The starting design is a 72-residue helical minibinder set against a bacterial DUF4332 domain-containing protein. All structures and binding effects described here are computed, not measured.

Target: MPELVGFIEEAGLEKSNKFLAAVAQPKDRKALAEKWGVDARKLLELGNRADLARIKGIGAIYSDLLEFAGVDTVVELSKRNSDNLYDKIKEVAAEHHVRRLPRLEVVQDWVAQAKSLDRGIFY

Starting design: MTVEEEMDRARRELLAFVRRKRRKGYSPADITVLVALLMMAMEEEFIKRLPELLEEKRARMLEEVDEELARR

Predicted structure:
């Protein structure tokens, strides 16, 4: 997988918005996976992270928490009730040894941001 | 080298990578995606051997990344 960092850098895809666009469609994801010799499912996982990264305040560990809570994408985030999501995040954080938790108002802001964004990744 | 020692090395290298990308002007979103890629590579080498301990170490590392990205 260190080779994949090099491929991304040489293709000019280090910017998350450009990377997301490059892997957004299943056919493009498969083509890049074949070109780079990597599993297309790994490119989808990275694409989901790039999609969630469009939400201001969602970094590496909060992306993990959201995935543990069943939220992989901005579209899925936009459909969640903030109180229920916050409760689920507390639950999965304990399960997965995460100490840093967002406050409820942070989760509310994530859901609000998500509702203002278009779908970024397709299956 | 033990798994613990390898994880400590990986942690230091990850934070150095994050600091370099910040200095080059990459956004927190850009760096978050690149960190996800590096964590996938680490998972292939370490997580199967000590999954509970490595999961805790992974969480600590990613918390440090987010703290670094939040610095002014």
């Amino acid at each position: 997988m260190p080779e994949l960092v090099g491929f991304i850098e040489e293709a000019g895809l280090e910017k998350s918005n450009k990377f997301l666009a490059a892997v957004a469609q299943p056919k493009d994801r498969k083509a890049l996976a074949e070109k780079w010799g990597v599993d297309a499912r790994k490119l989808l996982e990275l694409g989901n992270r790039a999609d969630l990264a469009r939400i201001k305040g969602i970094g590496a560990i909060y992306s993990d928490l959201l995935e543990f809570a069943g939220v992989d994408t901005v579209v899925e985030l936009s459909k969640r009730n903030s109180d229920n999501l916050y409760d689920k995040i507390k639950e999965v954080a304990a399960e997965h040894h995460v100490r840093r938790l967002p406050r409820l108002e942070v989760v509310q802001d994530w859901v609000a941001q998500a509702k203002s964004l278009d779908r970024g990744i397709f299956y | 080298m033990t798994v613990e020692e390898e994880m400590d090395r990986a942690r230091r290298e990850l934070l150095a990578f994050v600091r370099r990308k910040r200095r080059k002007g990459y956004s927190p979103a850009d760096i978050t995606v690149l960190v996800a890629l590096l964590m996938m590579a680490m998972e292939e080498e370490f997580i199967k051997r000590l999954p509970e301990l490595l999961e805790e170490k992974r969480a600590r590392m990613l918390e440090e990344v987010d703290e670094e990205l939040a610095r002014r």

The binder's second helix lays Val33, Leu37 and Met40 against a largely nonpolar target surface that includes Val5, Phe19, Leu46 and Ala50. Binder Lys21, Tyr26 and Asp30 meet target Glu9 and the Glu14 to Ser16 stretch, while the third helix runs past target Gly59 to Asp64 and His96 to Arg100. Each round edits the template, meaning the best design so far.

Q: I need a binder at least as good as the template. Does Tyr26Phe/Glu56Leu clear that bar?

A: Yes, it is predicted to surpass it, and it becomes the template. In the binder's loop, Phe26 gives up tyrosine's hydrogen bond to target Glu14 but still rests against Glu14 and Lys15. On the third helix, Leu56 leans on target His97 as glutamate did. Binder Thr32 and Leu38 also pick up target Ala60 and Val5, respectively. Nonpolar contact may suit these spots, but neither edit can be credited alone.

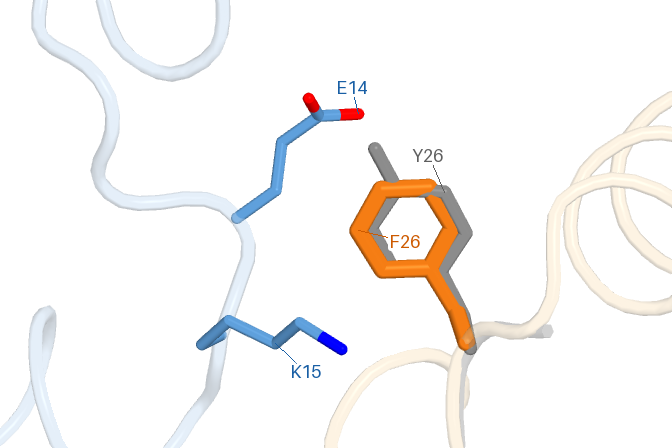
Tyr26Phe beside target Glu14 and Lys15, with the old side chain gray, the new one orange and target residues blue. Throughout, dashed lines are the polar contacts of just the one model drawn; only those that persist from model to model count as bonds in the text.

Q: If Glu44Leu were the only difference from the template, would binding remain the same?

A: No, it is predicted to decrease, so Glu44 stays. Leucine on the second helix still touches target Met1 but cannot form glutamate's salt bridge with target Lys42, which probably explains the drop. Binder Leu38 also loses target Val5.

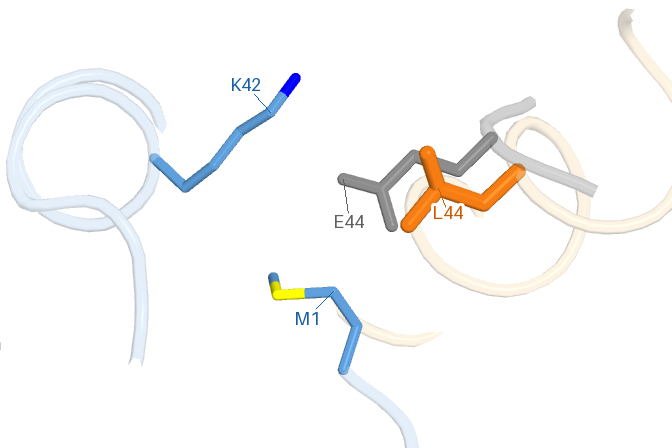
Glu44Leu with target Met1 and Lys42.

Q: Could you tell me whether Arg58Lys is likely to hurt the interaction?

A: No, the predicted interaction stays about the same, and the template stands. Arg58, on the third helix, pairs with target Asp64 but lies near the like charge of target Arg49. Lysine makes no lasting contact, so losing an attraction and a repulsion together may even out.

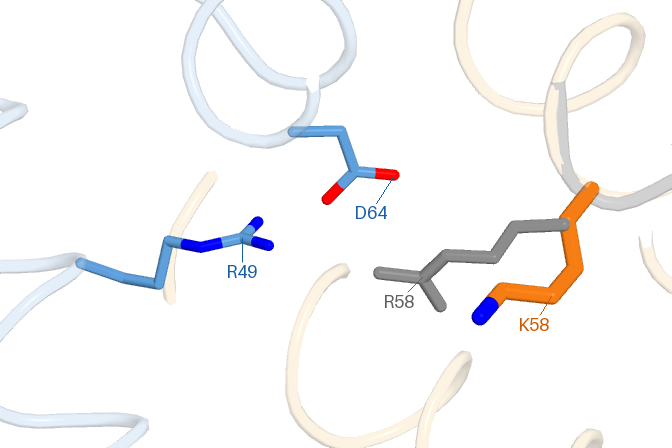
Arg58Lys with target Arg49 and Asp64.

Q: Is Met40His predicted to strengthen or weaken binding?

A: Neither; predicted binding barely moves, and Met40 stays. Histidine keeps contact with target Met1 and Lys42, lets go of Leu46 and hydrogen-bonds to Lys42. Nearby contacts shift both ways, with binder Asp30 losing its salt bridge to target Lys15 and binder Leu34 reaching target Ile8. The gains may offset the losses.

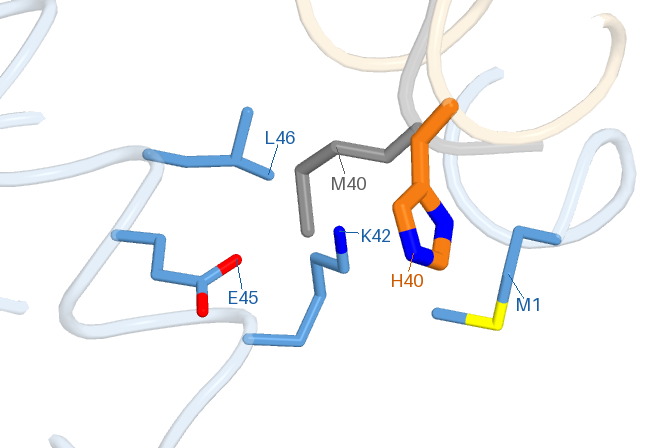
Met40His among target Met1, Lys42, Glu45 and Leu46.

Q: Evaluate Arg60Leu/Glu63Asp: better binder, worse binder, or equivalent?

A: A far worse binder by prediction, and both edits are dropped. In the template's third helix, Arg60 hydrogen-bonds to the backbone of target His97, and Glu63 to that of Arg99 and Arg100. Leucine's side chain cannot hydrogen-bond, and aspartate has a shorter reach. Either could matter, but the variant cannot be placed reliably on the target, and the edits are not separated.

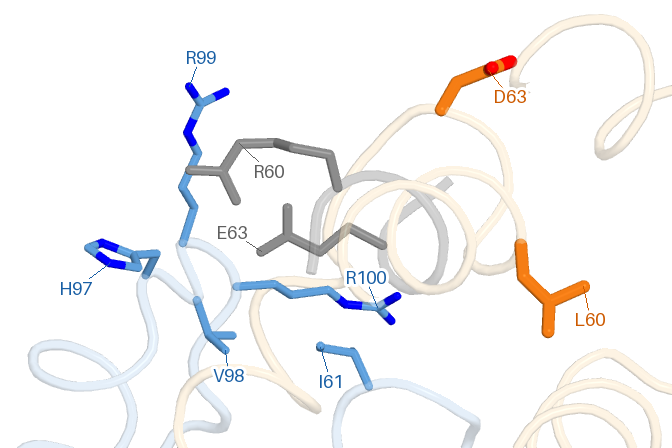
Arg60Leu/Glu63Asp laid onto the template's pose, near target Ile61 and His97 to Arg100.

Q: Does Glu55His at least match the template?

A: Yes, it is predicted to exceed it, and His55 is carried forward. Glutamate at this third-helix position hydrogen-bonds to target His96 and rests on His97, whereas histidine only grazes His96. The contacts do not explain the gain.

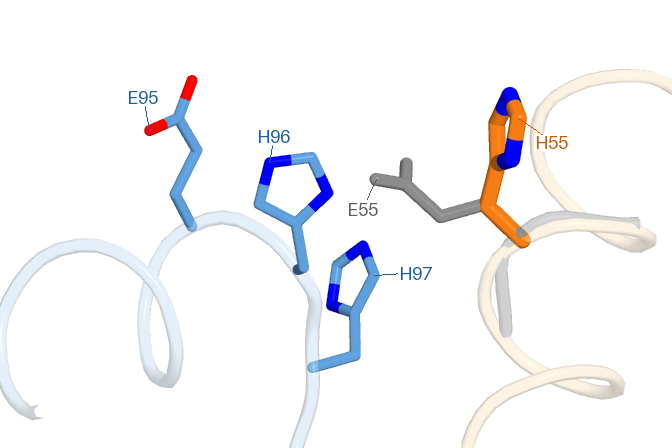
Glu55His near target Glu95, His96 and His97.

Q: With Phe26Ala as the only change, would binding hold steady?

A: No, it is expected to fall, so Phe26 remains. Alanine no longer stays in touch with target Glu14 and Lys15. The ring's contact with those long side chains appears to be useful.

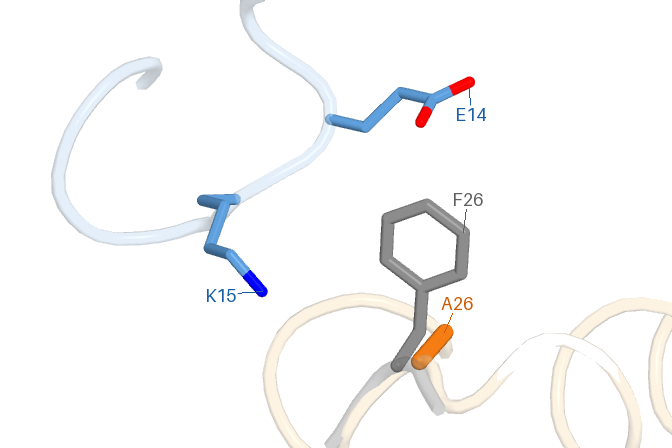
Phe26Ala beside target Glu14 and Lys15.

Q: Is Phe26Trp likely to hurt the interaction?

A: Yes, the prediction is that it does, and it is set aside. Tryptophan still covers target Glu14 and Lys15, but binder Lys21 loses its salt bridges to target Glu9 and Glu14, and binder Val33 slips from target Phe19 to Ser16. Together with alanine, this suggests a site that wants a ring of moderate size.

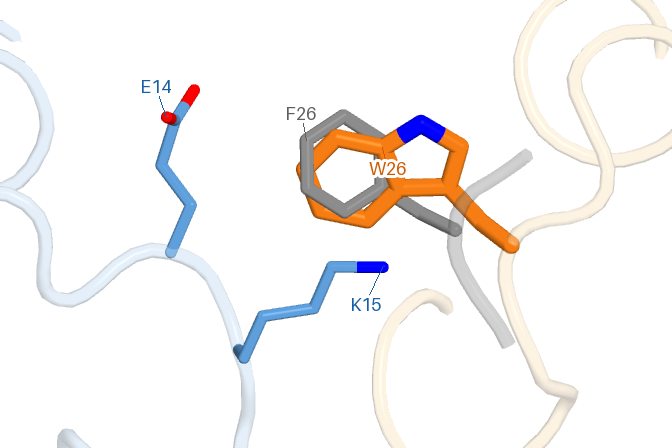
Phe26Trp beside target Glu14 and Lys15.

Q: Should Val33Glu strengthen or weaken binding?

A: It is predicted to weaken it greatly, so the template is unchanged. Val33 nestles against target Phe19 and Ala50, while the variant finds no dependable pose. Burying a charge on this nonpolar patch is probably costly.

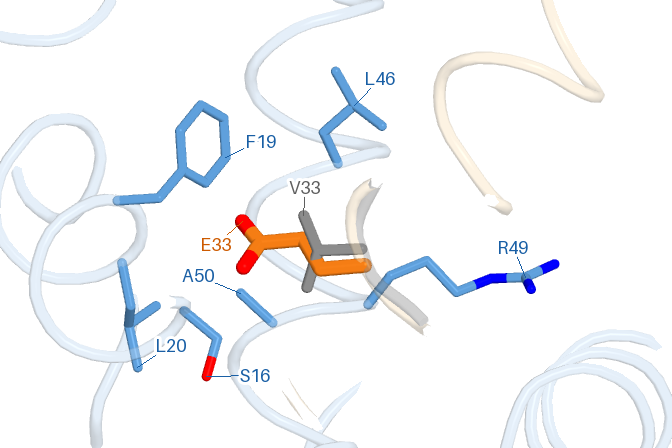
Val33Glu laid onto the template's pose, near target Ser16, Phe19, Leu46 and Ala50.

Q: Is Met40Phe a better, worse or equivalent binder?

A: A worse one, as modelled, and it is not kept. Phenylalanine touches target Lys42, Glu45 and Leu46 just as methionine does, so the contacts offer no clear reason. Its large, rigid ring may fit less comfortably.

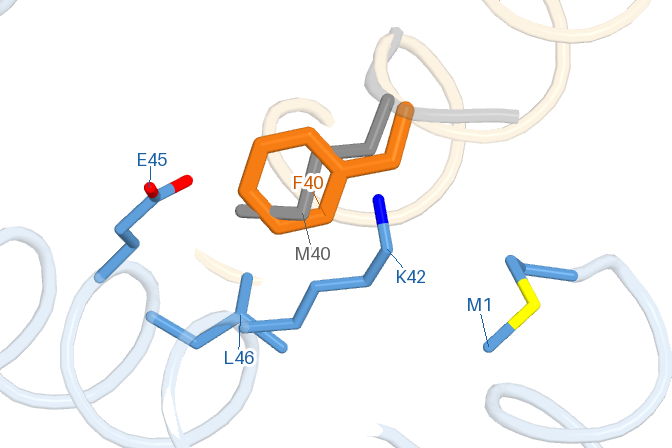
Met40Phe among target Met1, Lys42, Glu45 and Leu46.

Q: I need something no weaker than the template. Does Leu38Tyr qualify?

A: No, it is predicted to fall far short, and Leu38 stays. Leucine on the second helix rests on target Val5, a contact tyrosine fails to hold. Binder Thr32, Val33 and Ala41 also lose target Ala60, Phe19 and Pro2, respectively, suggesting that the larger side chain unsettles the helix.

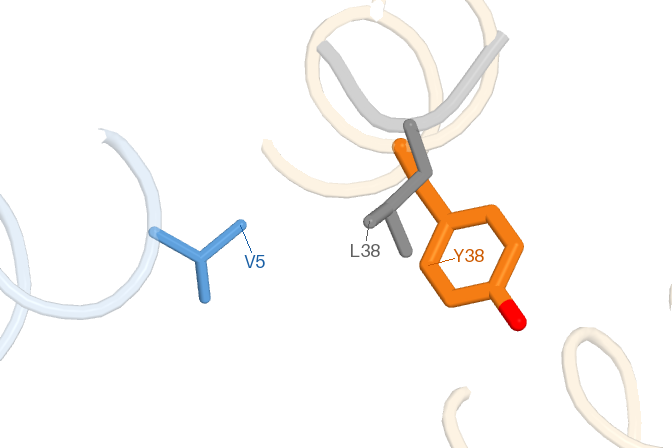
Leu38Tyr with target Val5.

Q: If only Val35Leu were introduced, would binding be unchanged?

A: No, it is predicted to drop sharply, so Val35 is retained. Both side chains merely brush target Ala60. Yet binder Lys21 loses its salt bridge to target Glu9, and Thr32 and Val33 lose target Ala60 and Phe19, despite some new contacts elsewhere. The extra bulk may act indirectly, by shifting how the binder's helices sit together.

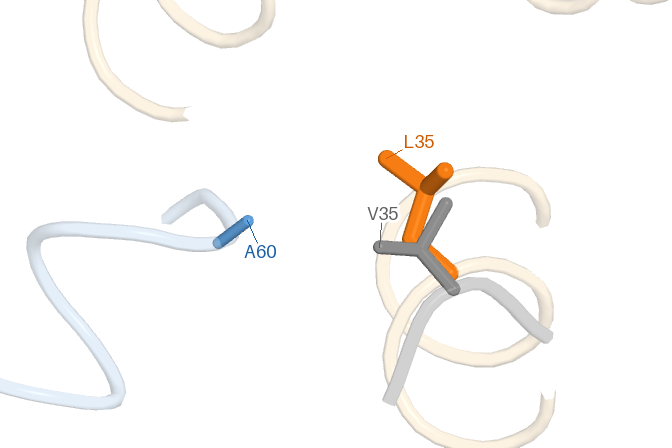
Val35Leu near target Ala60.

Q: Would Met40Gln be likely to harm the interaction?

A: No, predicted binding is about the same, and the template stands. Glutamine stays against target Lys42, gives up Leu46 and hydrogen-bonds to Glu45. As with histidine, a polar bond seems to compensate for lost nonpolar contact.

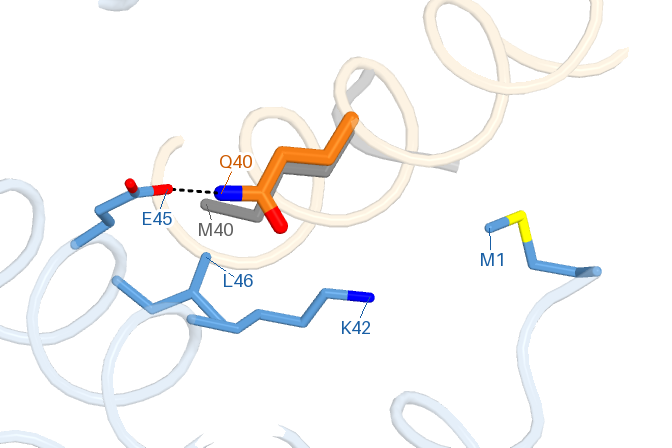
Met40Gln among target Met1, Lys42, Glu45 and Leu46.

Q: Is Val33Phe expected to strengthen or weaken binding?

A: It is expected to weaken it, so Val33 stays. The ring adds target Ser16 and Leu46 to valine's partners, Phe19 and Ala50. However, binder Lys21, Thr32 and Ala41 lose target Glu9, Ala60 and Pro2, respectively. The patch seems to need a side chain that is compact as well as nonpolar.

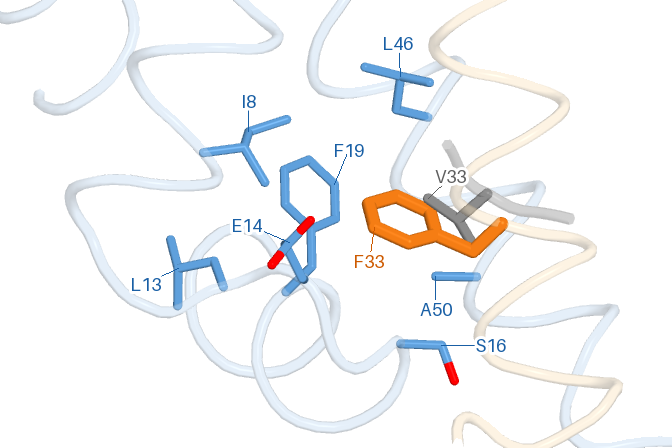
Val33Phe with target Ser16, Phe19, Leu46 and Ala50.

Q: Evaluate Ala29Val: better, worse or equivalent?

A: Worse in the prediction, and it is discarded. Both residues meet target Ala53 from the start of the second helix. With valine, binder Val33 leaves target Phe19 and binder Glu63 loses target Arg100. Even modest added bulk may nudge the binder out of position.

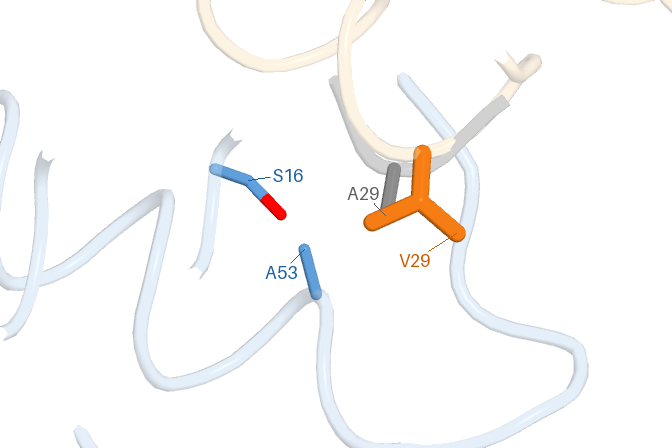
Ala29Val near target Ser16 and Ala53.

Q: Is Ala29Phe/Arg58Glu at least as good as the template?

A: No, it is predicted to be far worse, and neither edit is kept. No reliable pose emerges. Phenylalanine may crowd target Ala53, while glutamate would face target Asp64 with a like charge, though it might attract Arg49. Their separate effects are unknown.

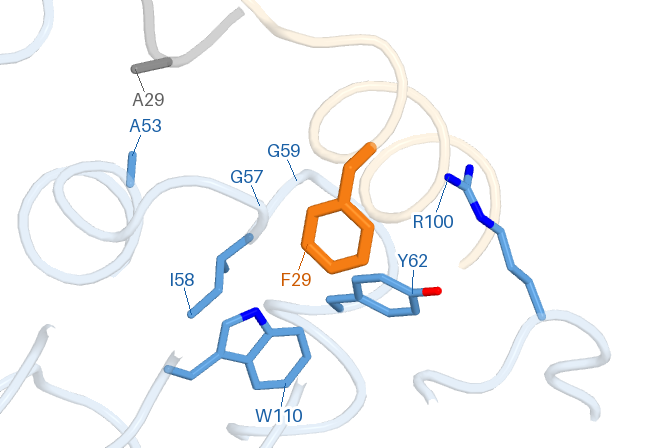
Ala29Phe laid onto the template's pose, near target Ala53, Gly59 and Tyr62.

Q: If Asp30Tyr/Glu67Pro were the only difference, would binding remain the same?

A: No, a large decrease is predicted, and the template stands. Asp30 rests on target Lys15 and hydrogen-bonds to Ser16, including its backbone, while Glu67 only skims target Arg100. The variant has no trustworthy pose. Tyrosine could break those bonds and proline could kink the third helix, so either may be responsible.

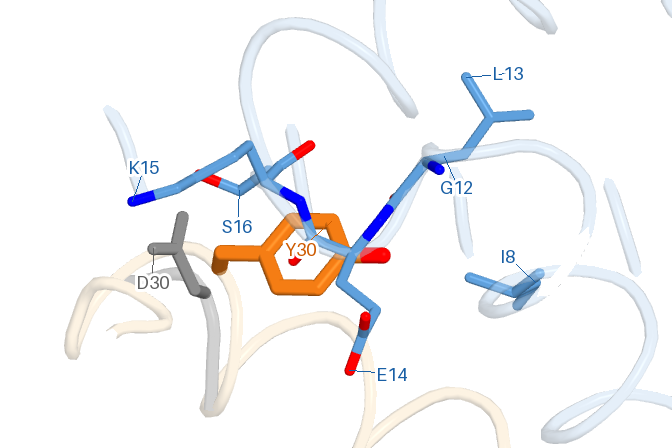
Asp30Tyr laid onto the template's pose, near target Glu14, Lys15 and Ser16.

Q: Could you tell me whether Leu54Phe is likely to hurt the interaction?

A: No, it is predicted to help, and it joins the template. Neither residue at this third-helix position keeps contact with the target, but binder Ala59 now meets target His97 and binder Leu62 meets target Asp64. The ring may help indirectly by adjusting how the helix sits.

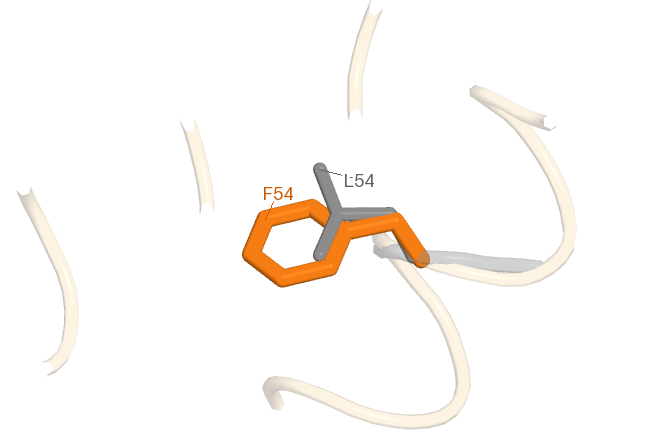
Leu54Phe, with no target residue close enough to be drawn.

The best design overall carries Tyr26Phe/Leu54Phe/Glu55His/Glu56Leu. It is predicted to bind far better than the start, with a confidently modelled interface.

Final design: MTVEEEMDRARRELLAFVRRKRRKGFSPADITVLVALLMMAMEEEFIKRLPELFHLKRARMLEEVDEELARR

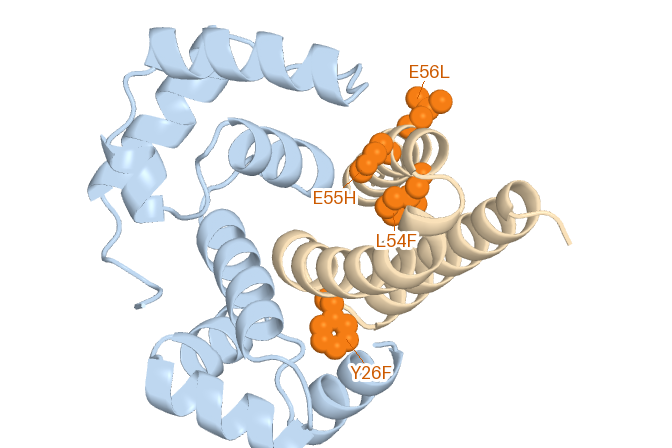
The final complex, with the target pale blue, the binder pale orange and side chains that differ from the start as orange spheres.

For this target, the predictions favor a closely fitted second helix: small Ala29 against target Ala53, compact, nonpolar Val33 against target Phe19 and Ala50, valine at 35, and Leu38 on target Val5 beside the unedited Leu37. Position 40 accepts methionine, histidine or glutamine, and the loop prefers phenylalanine at 26 to alanine or tryptophan.

Around that core, they favor keeping the binder's polar links: Lys21 to target Glu9 and Glu14, Asp30 to target Ser16, Glu44 to target Lys42, and Arg60 and Glu63 to the target backbone from His97 to Arg100. Of these, only Glu44 is edited in isolation. On the third helix, they favor Phe54 and His55 and allow arginine or lysine at 58. They argue against a charge at 33, phenylalanine at 40, and extra bulk at 29, 33, 35 or 38.